# Reading a minibinder's interface with a DUF3806 domain

The target, a DUF3806 domain-containing protein from Lachnospiraceae: MAYTKEDFDNWIFFISDKMDYFTNEFANENNLCLDYSIDSLNALEDWLLKKYEKISEIIEDKTLYNNTYNILDLCGVYVGEVFRKHIGGKWYMIMDNPKNVYYKLPVLTDPSYIGETYKCPITMVTACLDRRRGDYISWILNNNIENMKR

The starting design, a 65-residue minibinder: MADDYLTDEDRRFRERYGGPPYWLAELLDELRLSDPSVTAEAVLAAYLRMTPAERAALREEARRR

Co-folded model of the target and the binder:
């Protein structure tokens, strides 16, 4: 079922614990350097493409990382934290407008974002599995960086 | 009423996260790279006016991007 306000507040509260696990224990076990660099997005995407052939596989992956974390959530939070480092933003969830594409998704928003102001890291992870470019996520970020310079 | 515009894949994603089809968010993030005026509400409204065949064609087009 969709997130309540309390569910989202808890999701936010555990971001730092998730990232401590993901960038240290998970990264070491998987020979990844998850240092919040743009290049690390390509490394993570390469890992994702080798592990999953299609989106249904990651959605249905019930593995509990560190006894509690879901892999799609871990990857999405990491992507979002890389985005925040490079273009700013705060985590947000639209709770009261079901006519918005981003309704009940954790998104990033910032006053400096151009146009409608939401970016969704979790669906960038799913998109990279569909598009299978190897550089999809960093391509989105680099385009955002470039657009904001104008 | 019923969310008949959702595929089984959309419903499985929605069990963890709410909202419209997840791949519309994928598409919107891409579209706004070249046209920042595209809004989340406009995209969903257009999608909901489509026939099932048009929605399937759009999903396939989005997947190939």
């Amino acid at each position: 079922m969709a997130y309540t306000k309390e569910d989202f507040d808890n999701w936010i509260f555990f971001i730092s614990d998730k990232m401590d696990y993901f960038t240290n224990e998970f990264a070491n076990e998987n020979n990844l350097c998850l240092d919040y660099s743009i290049d690390s997005l390509n490394a993570l995407e390469d890992w994702l493409l080798k592990k999953y052939e299609k989106i249904s596989e990651i959605i249905e992956d019930k593995t509990l990382y560190n006894n509690t974390y879901n892999i799609l959530d871990l990857c999405g939070v990491y992507v979002g934290e890389v985005f925040r480092k490079h273009i700013g933003g705060k985590w947000y969830m639209i709770m009261d407008n079901p006519k918005n594409v981003y309704y009940k998704l954790p998104v990033l928003t910032d006053p400096s974002y151009i146009g409608e102001t939401y970016k969704c890291p979790i669906t960038m992870v799913t998109a990279c599995l569909d598009r299978r470019r190897g550089d999809y996520i960093s391509w989105i970020l680099n385009n955002n960086i470039e657009n904001m310079k104008r | 009423m019923a969310d008949d515009y959702l595929t089984d894949e959309d419903r499985r994603f929605r069990e963890r996260y709410g909202g419209p089809p997840y791949w519309l968010a994928e598409l919107l993030d891409e579209l706004r790279l070249s046209d920042p005026s595209v809004t989340a509400e406009a995209v969903l409204a257009a999608y909901l006016r489509m026939t099932p065949a048009e929605r399937a064609a759009l999903r396939e087009e989005a997947r190939r991007r």

The binder's second helix lies along the target's Thr123, Thr126 and Ala127, reaching Arg131 and Trp139. Its first helix and the following loop meet Ile59, Leu105 and Ile122, its third helix sits by the loop around Val101, and its tail approaches Asp130. Every structure and binding outcome here is computed, not measured.

## The first helix and the loops around it

The binder's Tyr17 lies among the target's Tyr3, Leu72, Leu105 and Ile122 and hydrogen-bonds to Asp73, while its Ala40 rests against Asn100, Val101 and Tyr102. True or false: Y17F+A40M would outperform the starting design.

Prediction: False, it would fall far behind, with no reliable pose. Phenylalanine lacks the hydroxyl for Asp73 and methionine may crowd the loop, so either could be responsible.

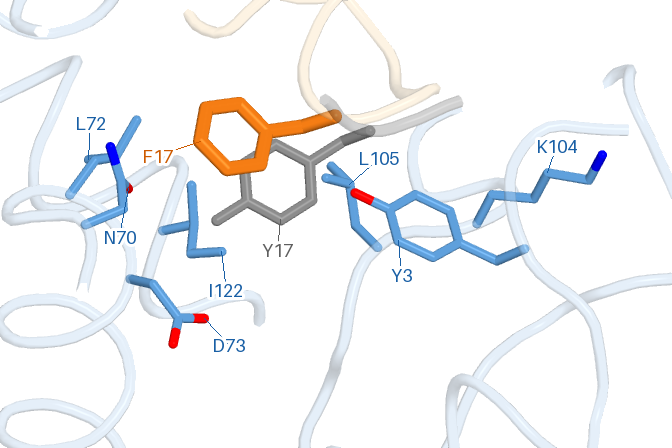
Y17F near the target's Leu72, Asp73 and Ile122, with the old side chain gray, the new one orange and target residues blue. Each close-up shows one of several predicted models, with close polar atoms joined by dashes; the text counts only contacts that most of the models share.

The binder's Arg16 leans on the target's Asn70. What happens to binding with R16S?

Prediction: It probably stays level. Serine only grazes Tyr3, which suggests the Asn70 contact is worth little.

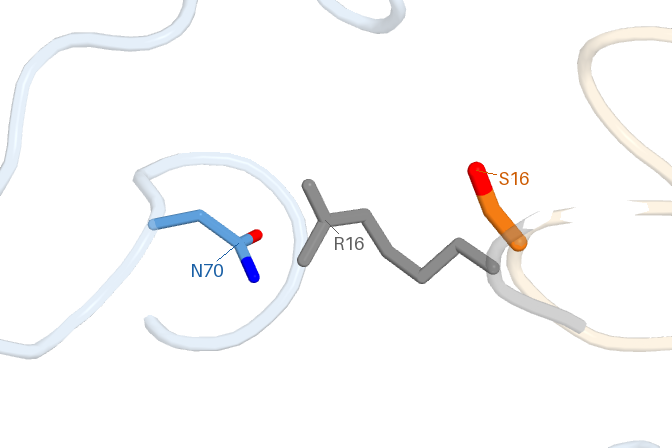
R16S beside the target's Asn70.

The binder's Phe13 nestles against the target's Ile59, Leu105 and Ile122, and its Thr39 brushes Glu116. How does F13I+T39K affect the favourability of binding?

Prediction: It drops sharply, and the model cannot place the binder with confidence. Isoleucine may underfill the hydrophobic patch, though the lysine could also be at fault.

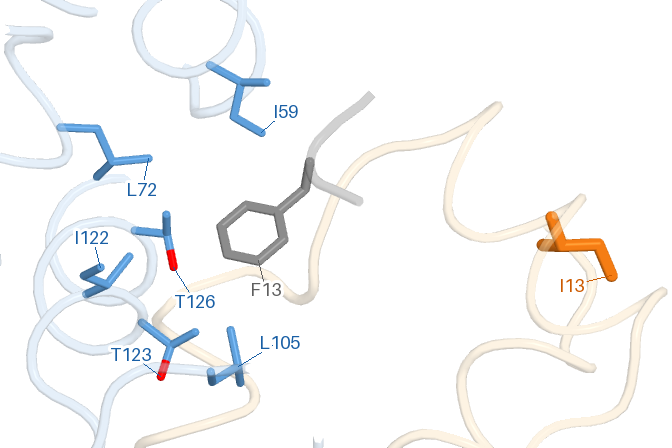
F13I laid onto the earlier pose, near the target's Ile59, Leu105 and Ile122.

Besides touching the Val101 loop, the binder's Ala40 makes a backbone hydrogen bond to the target's Glu116, as its Ala62 does to Arg131. What would you anticipate from A40G+A62V?

Prediction: A large improvement, making this the running best. Both bonds persist, Gly40 adds a backbone-to-backbone bond with Val101, and the binder's Tyr22 gains Ile59 and Thr123. Removing a methyl may let the backbones approach, although valine's share is unknown.

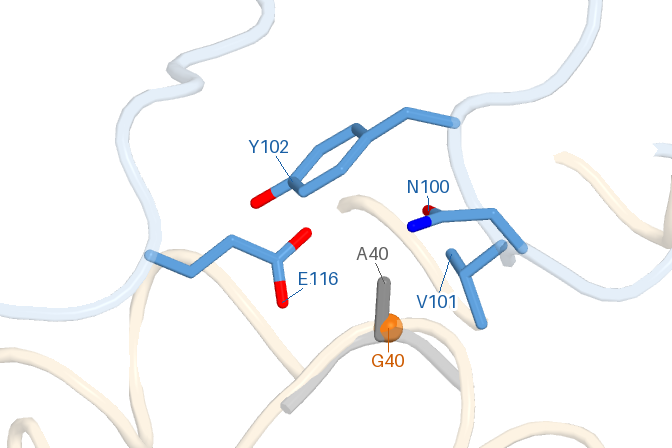
A40G beside the target's Asn100, Val101, Tyr102 and Glu116.

## The second helix and its neighbours

The binder's Glu26 hydrogen-bonds to the target's Thr126 and Ala127 and forms a salt bridge with Arg131. Its Arg63 pairs with Asp130. Imagine a version carrying E26Y+R63H: how would its affinity compare?

Prediction: Much lower. Tyr26 reaches Ile55 and His63 still touches Asp130, but both salt bridges disappear. Extra aromatic contact seems a poor exchange on this polar stretch.

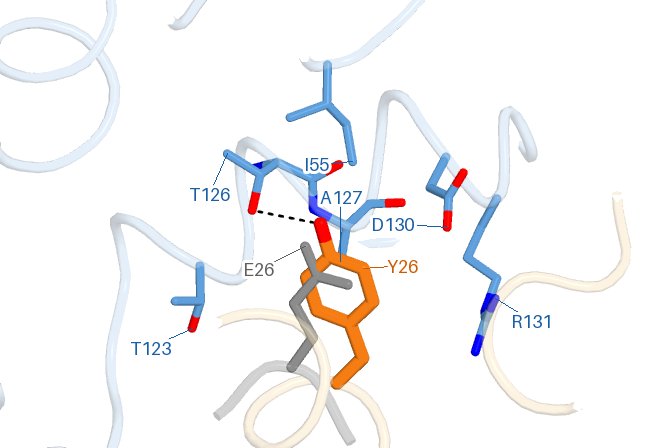
E26Y among the target's Ile55, Thr126, Asp130 and Arg131.

The binder's Arg32 hydrogen-bonds to the backbone of the target's Ile114 and Glu116. True or false: R32Q would beat the running best.

Prediction: False, the two would tie. Glutamine gives up those bonds and settles against Thr117, so they appear dispensable.

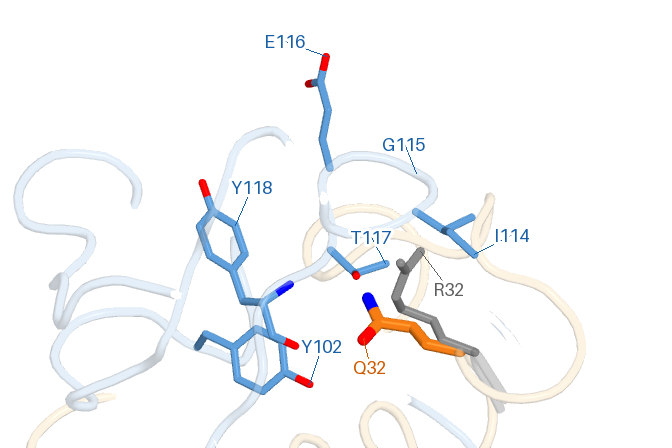
R32Q near the target's Ile114, Glu116 and Thr117.

The running best therefore still has Arg32 on that target loop and Arg63 paired with the target's Asp130. What happens to binding with R32K+R63L?

Prediction: It probably holds steady. Lys32 forms a salt bridge with Glu116 and bonds to the Tyr118 backbone, while Leu63 merely touches Asp130. Either Arg63's charge matters little or lysine makes up for it.

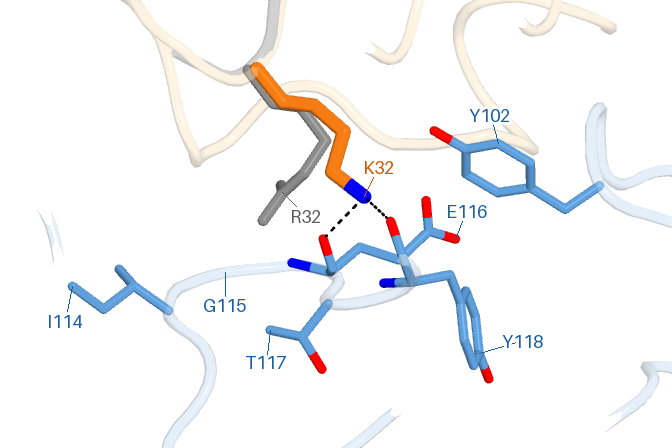
R32K near the target's Glu116 and Tyr118.

The binder's Leu24 sits against the target's Val101. How is the favourability of binding affected by L24I?

Prediction: It goes down. Isoleucine still touches Val101, but the binder's Pro20 loses Tyr103 and its Tyr22 loses Thr123. Branching near the backbone may disturb how the helix seats.

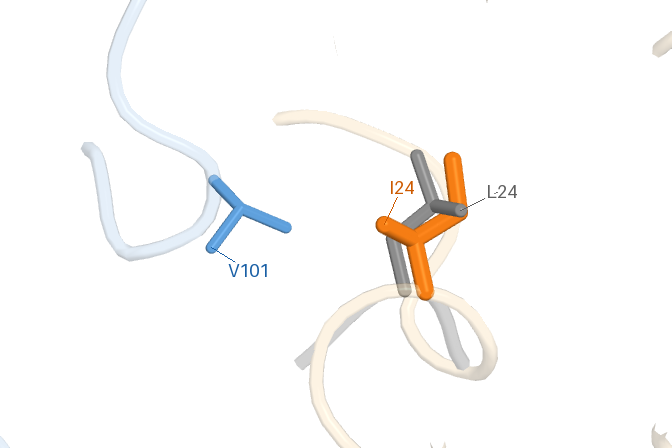
L24I beside the target's Val101.

## The edges of the site

The binder's Arg14 only skims the target's Met1. If you tried R14S, what would you expect?

Prediction: Essentially no change. Serine is just as marginal a contact, as fits a position at the rim.

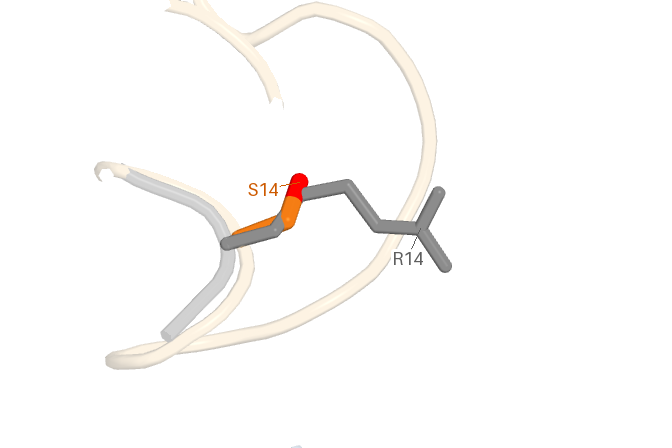
R14S, with no target residue close enough to be drawn.

At the binder's far end, Arg65 lies against the target's Arg131, positive beside positive. Picture R14N+R65M, which also replaces that rim arginine: how would affinity compare?

Prediction: Higher, and this becomes the running best. Met65 keeps the Arg131 contact, Asn14 stays peripheral, and the binder's Glu30 gains Trp139. Relief of charge repulsion is a plausible cause, though neither edit is tested alone.

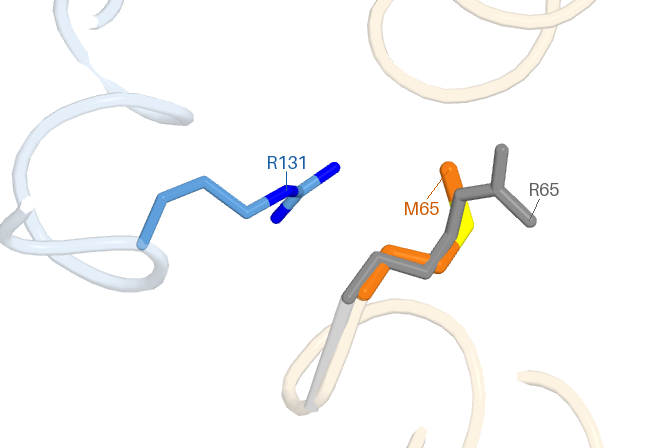
R65M beside the target's Arg131.

## The polar face and the Val101 loop

The binder's Glu26 lies along the target's Thr123, Thr126 and Ala127. Its Glu30 pairs with Arg131, hydrogen-bonds to Tyr136 and touches Trp139. True or false: E26W+E30Y would outperform the running best.

Prediction: False, it would do far worse. Trp26 reaches Ile55, but Tyr30 holds no lasting contact and the binder's Asp29 lets go of Tyr102. The rings may displace a polar network that they cannot replace.

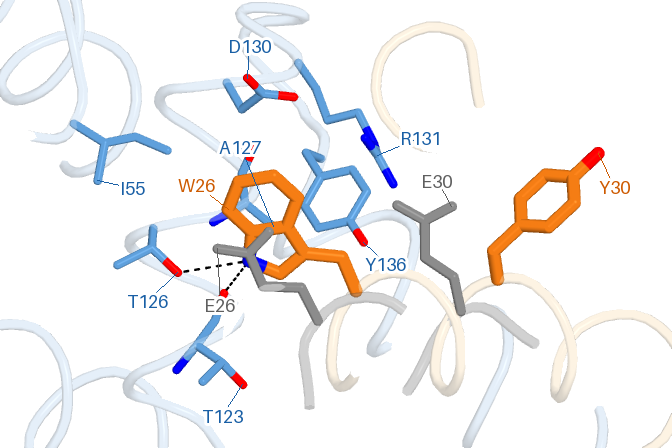
E26W+E30Y near the target's Thr126, Arg131 and Tyr136.

The binder's Asp29 hydrogen-bonds to the target's Tyr102 and the Cys120 backbone, and its Leu24 meets Val101. What happens to binding with L24M+D29E?

Prediction: It probably deteriorates. Met24 still meets Val101, but Glu29 loses its hydrogen bonds and touches only Met124. Glutamate may be too long here, though position 24 has also proved sensitive.

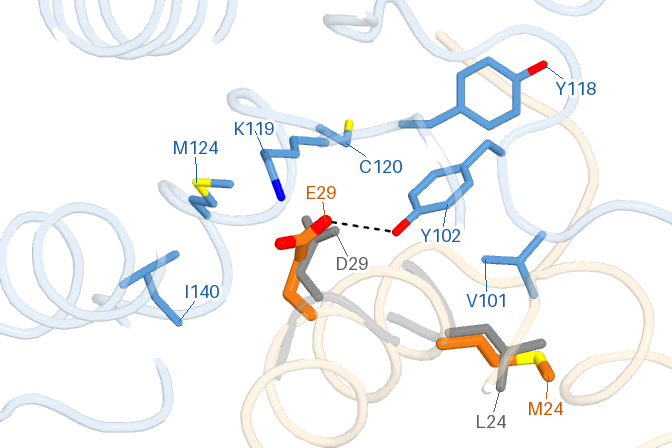
L24M+D29E near the target's Val101, Tyr102, Cys120 and Met124.

The binder's Glu41 hydrogen-bonds to the target's Asn97 and touches Asn100. How does E41D affect the favourability of binding?

Prediction: It is about the same. Aspartate bonds to both asparagines, so the shorter acid seems to serve equally well.

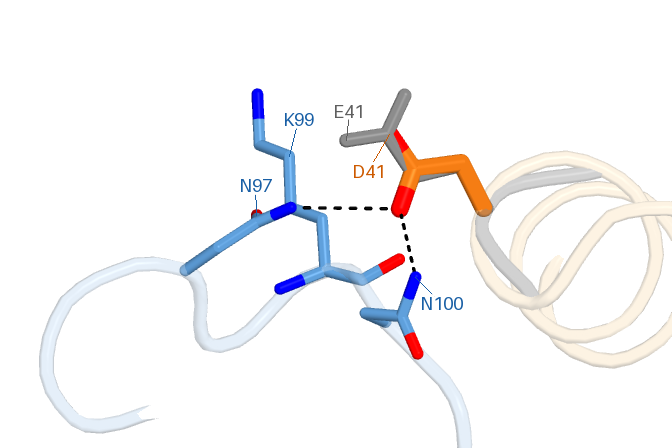
E41D near the target's Asn97, Lys99 and Asn100.

The binder's Glu30 engages the target's Arg131, Tyr136 and Trp139, while its Arg63 pairs with Asp130. What would you anticipate from E30D+R63E?

Prediction: A steep decline. Asp30 keeps its salt bridge and hydrogen bond but no longer packs against Tyr136 or Trp139, and Glu63 scarcely reaches Asp130. Shorter reach, an acid facing an acid, or both could explain it.

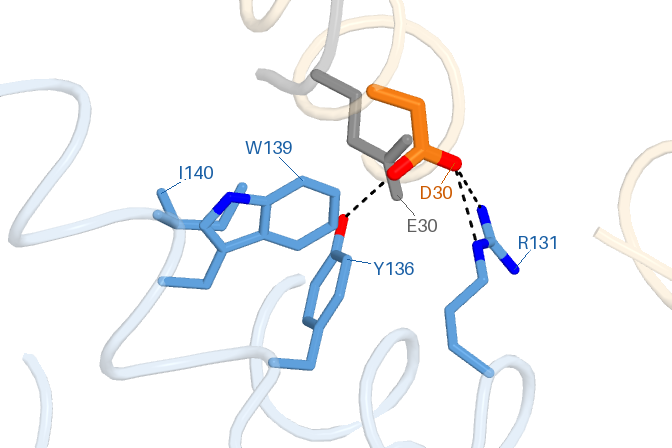
E30D near the target's Arg131, Tyr136 and Trp139.

The binder's Leu33 lies on the target's Trp139 and Asn143, and its Arg16 hydrogen-bonds to Asn70. Imagine a version with R16E+L33S: how would its affinity compare?

Prediction: Far lower. Ser33 bonds to Asn143 but leaves Trp139, and Glu16 loses Asn70. Since R16S was tolerated, lost hydrophobic cover at 33 is a suspect, but the new negative charge may also hurt.

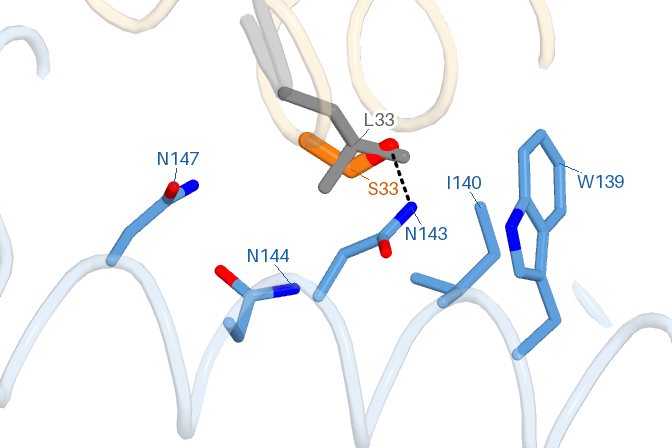
L33S near the target's Trp139, Asn143 and Asn147.

The binder's Pro20, in a loop, touches the target's Val101 and Tyr103. True or false: P20Y would outperform the running best.

Prediction: True, and it takes over as the running best. Tyrosine lies against Pro98, Asn100 and Tyr103 and hydrogen-bonds to the Pro98 backbone, while the binder's Gly18 gains a backbone bond with Lys104. The ring's reach, and perhaps a freer loop, seem to suit this surface.

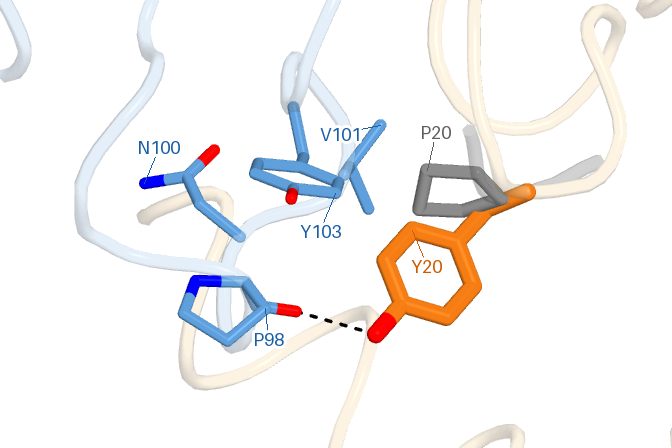
P20Y among the target's Pro98, Asn100, Val101 and Tyr103.

The binder's Ala25 fits against the target's Tyr102 and Thr123, and its Arg59 forms a salt bridge with Asp130. What happens to binding with A25I+R59H?

Prediction: It probably weakens. Ile25 adds Val101, but His59 keeps no stable contact and the binder's Tyr20 slips off Pro98. Crowding at 25 or the missing salt bridge could be the cause.

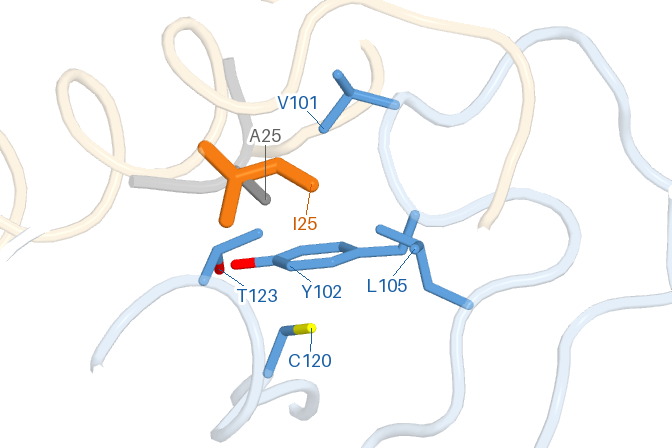
A25I near the target's Val101, Tyr102 and Thr123.

In the running best, the binder's Glu41 only brushes the target's Lys99, Asn100 and Glu116. How is the favourability of binding affected by E41L?

Prediction: It falls heavily, and no trustworthy pose emerges. Such light contacts do not explain this. Given that aspartate was tolerated, the position may need an acidic, or at least polar, side chain.

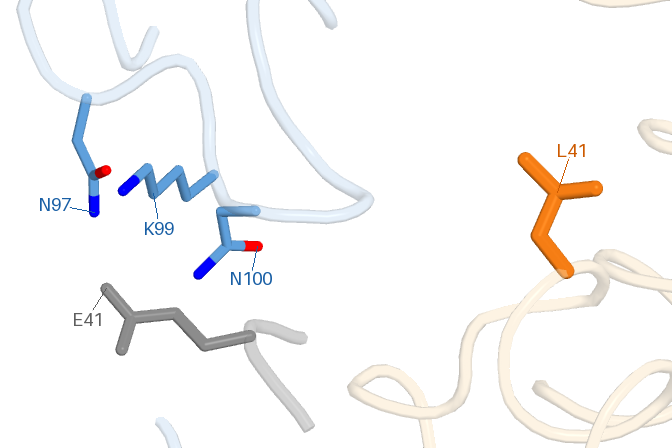
E41L laid onto the earlier pose, near the target's Asn97, Lys99 and Asn100.

## What this target wants

The best design combines R14N+P20Y+A40G+A62V+R65M. It is predicted to bind far better than the start, with a confidently modelled interface.

Its sequence: MADDYLTDEDRRFNERYGGYPYWLAELLDELRLSDPSVTGEAVLAAYLRMTPAERAALREEVRRM

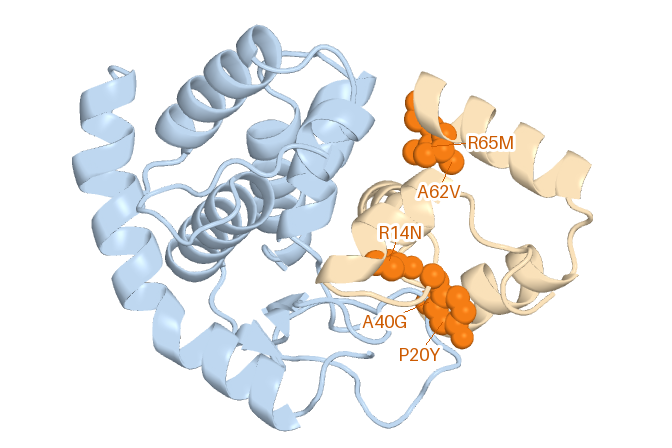
The final complex, with the target pale blue, the binder pale orange and side chains that differ from the start as orange spheres.

The predictions favor keeping the binder's aromatic Phe13 and Tyr17 on the hydrophobic patch around the target's Ile122, with Tyr17's hydroxyl available to Asp73. Along the target's Val101 loop they favor tyrosine at binder position 20, leucine at 24, small residues at 25 and 40, and an acid at 41.

On the second helix, they favor Glu26 by the target's Thr126, the short Asp29 by Tyr102, the longer Glu30 by Arg131 and Tyr136, and hydrophobic Leu33 on Trp139. In the tail, they favor Arg59 facing Asp130, with Val62 and uncharged Met65 beside Arg131. Binder positions 14 and 32 look tolerant, and 16 accepts serine.

The predictions argue against isoleucine at 24, leucine at 41, aromatics replacing the second helix's glutamates, bulk at 25 or 40, serine at 33, and an acid at 63 facing the target's Asp130. Only the first two rest on single edits, so the others, like most of the preferences above, are inferences from paired changes.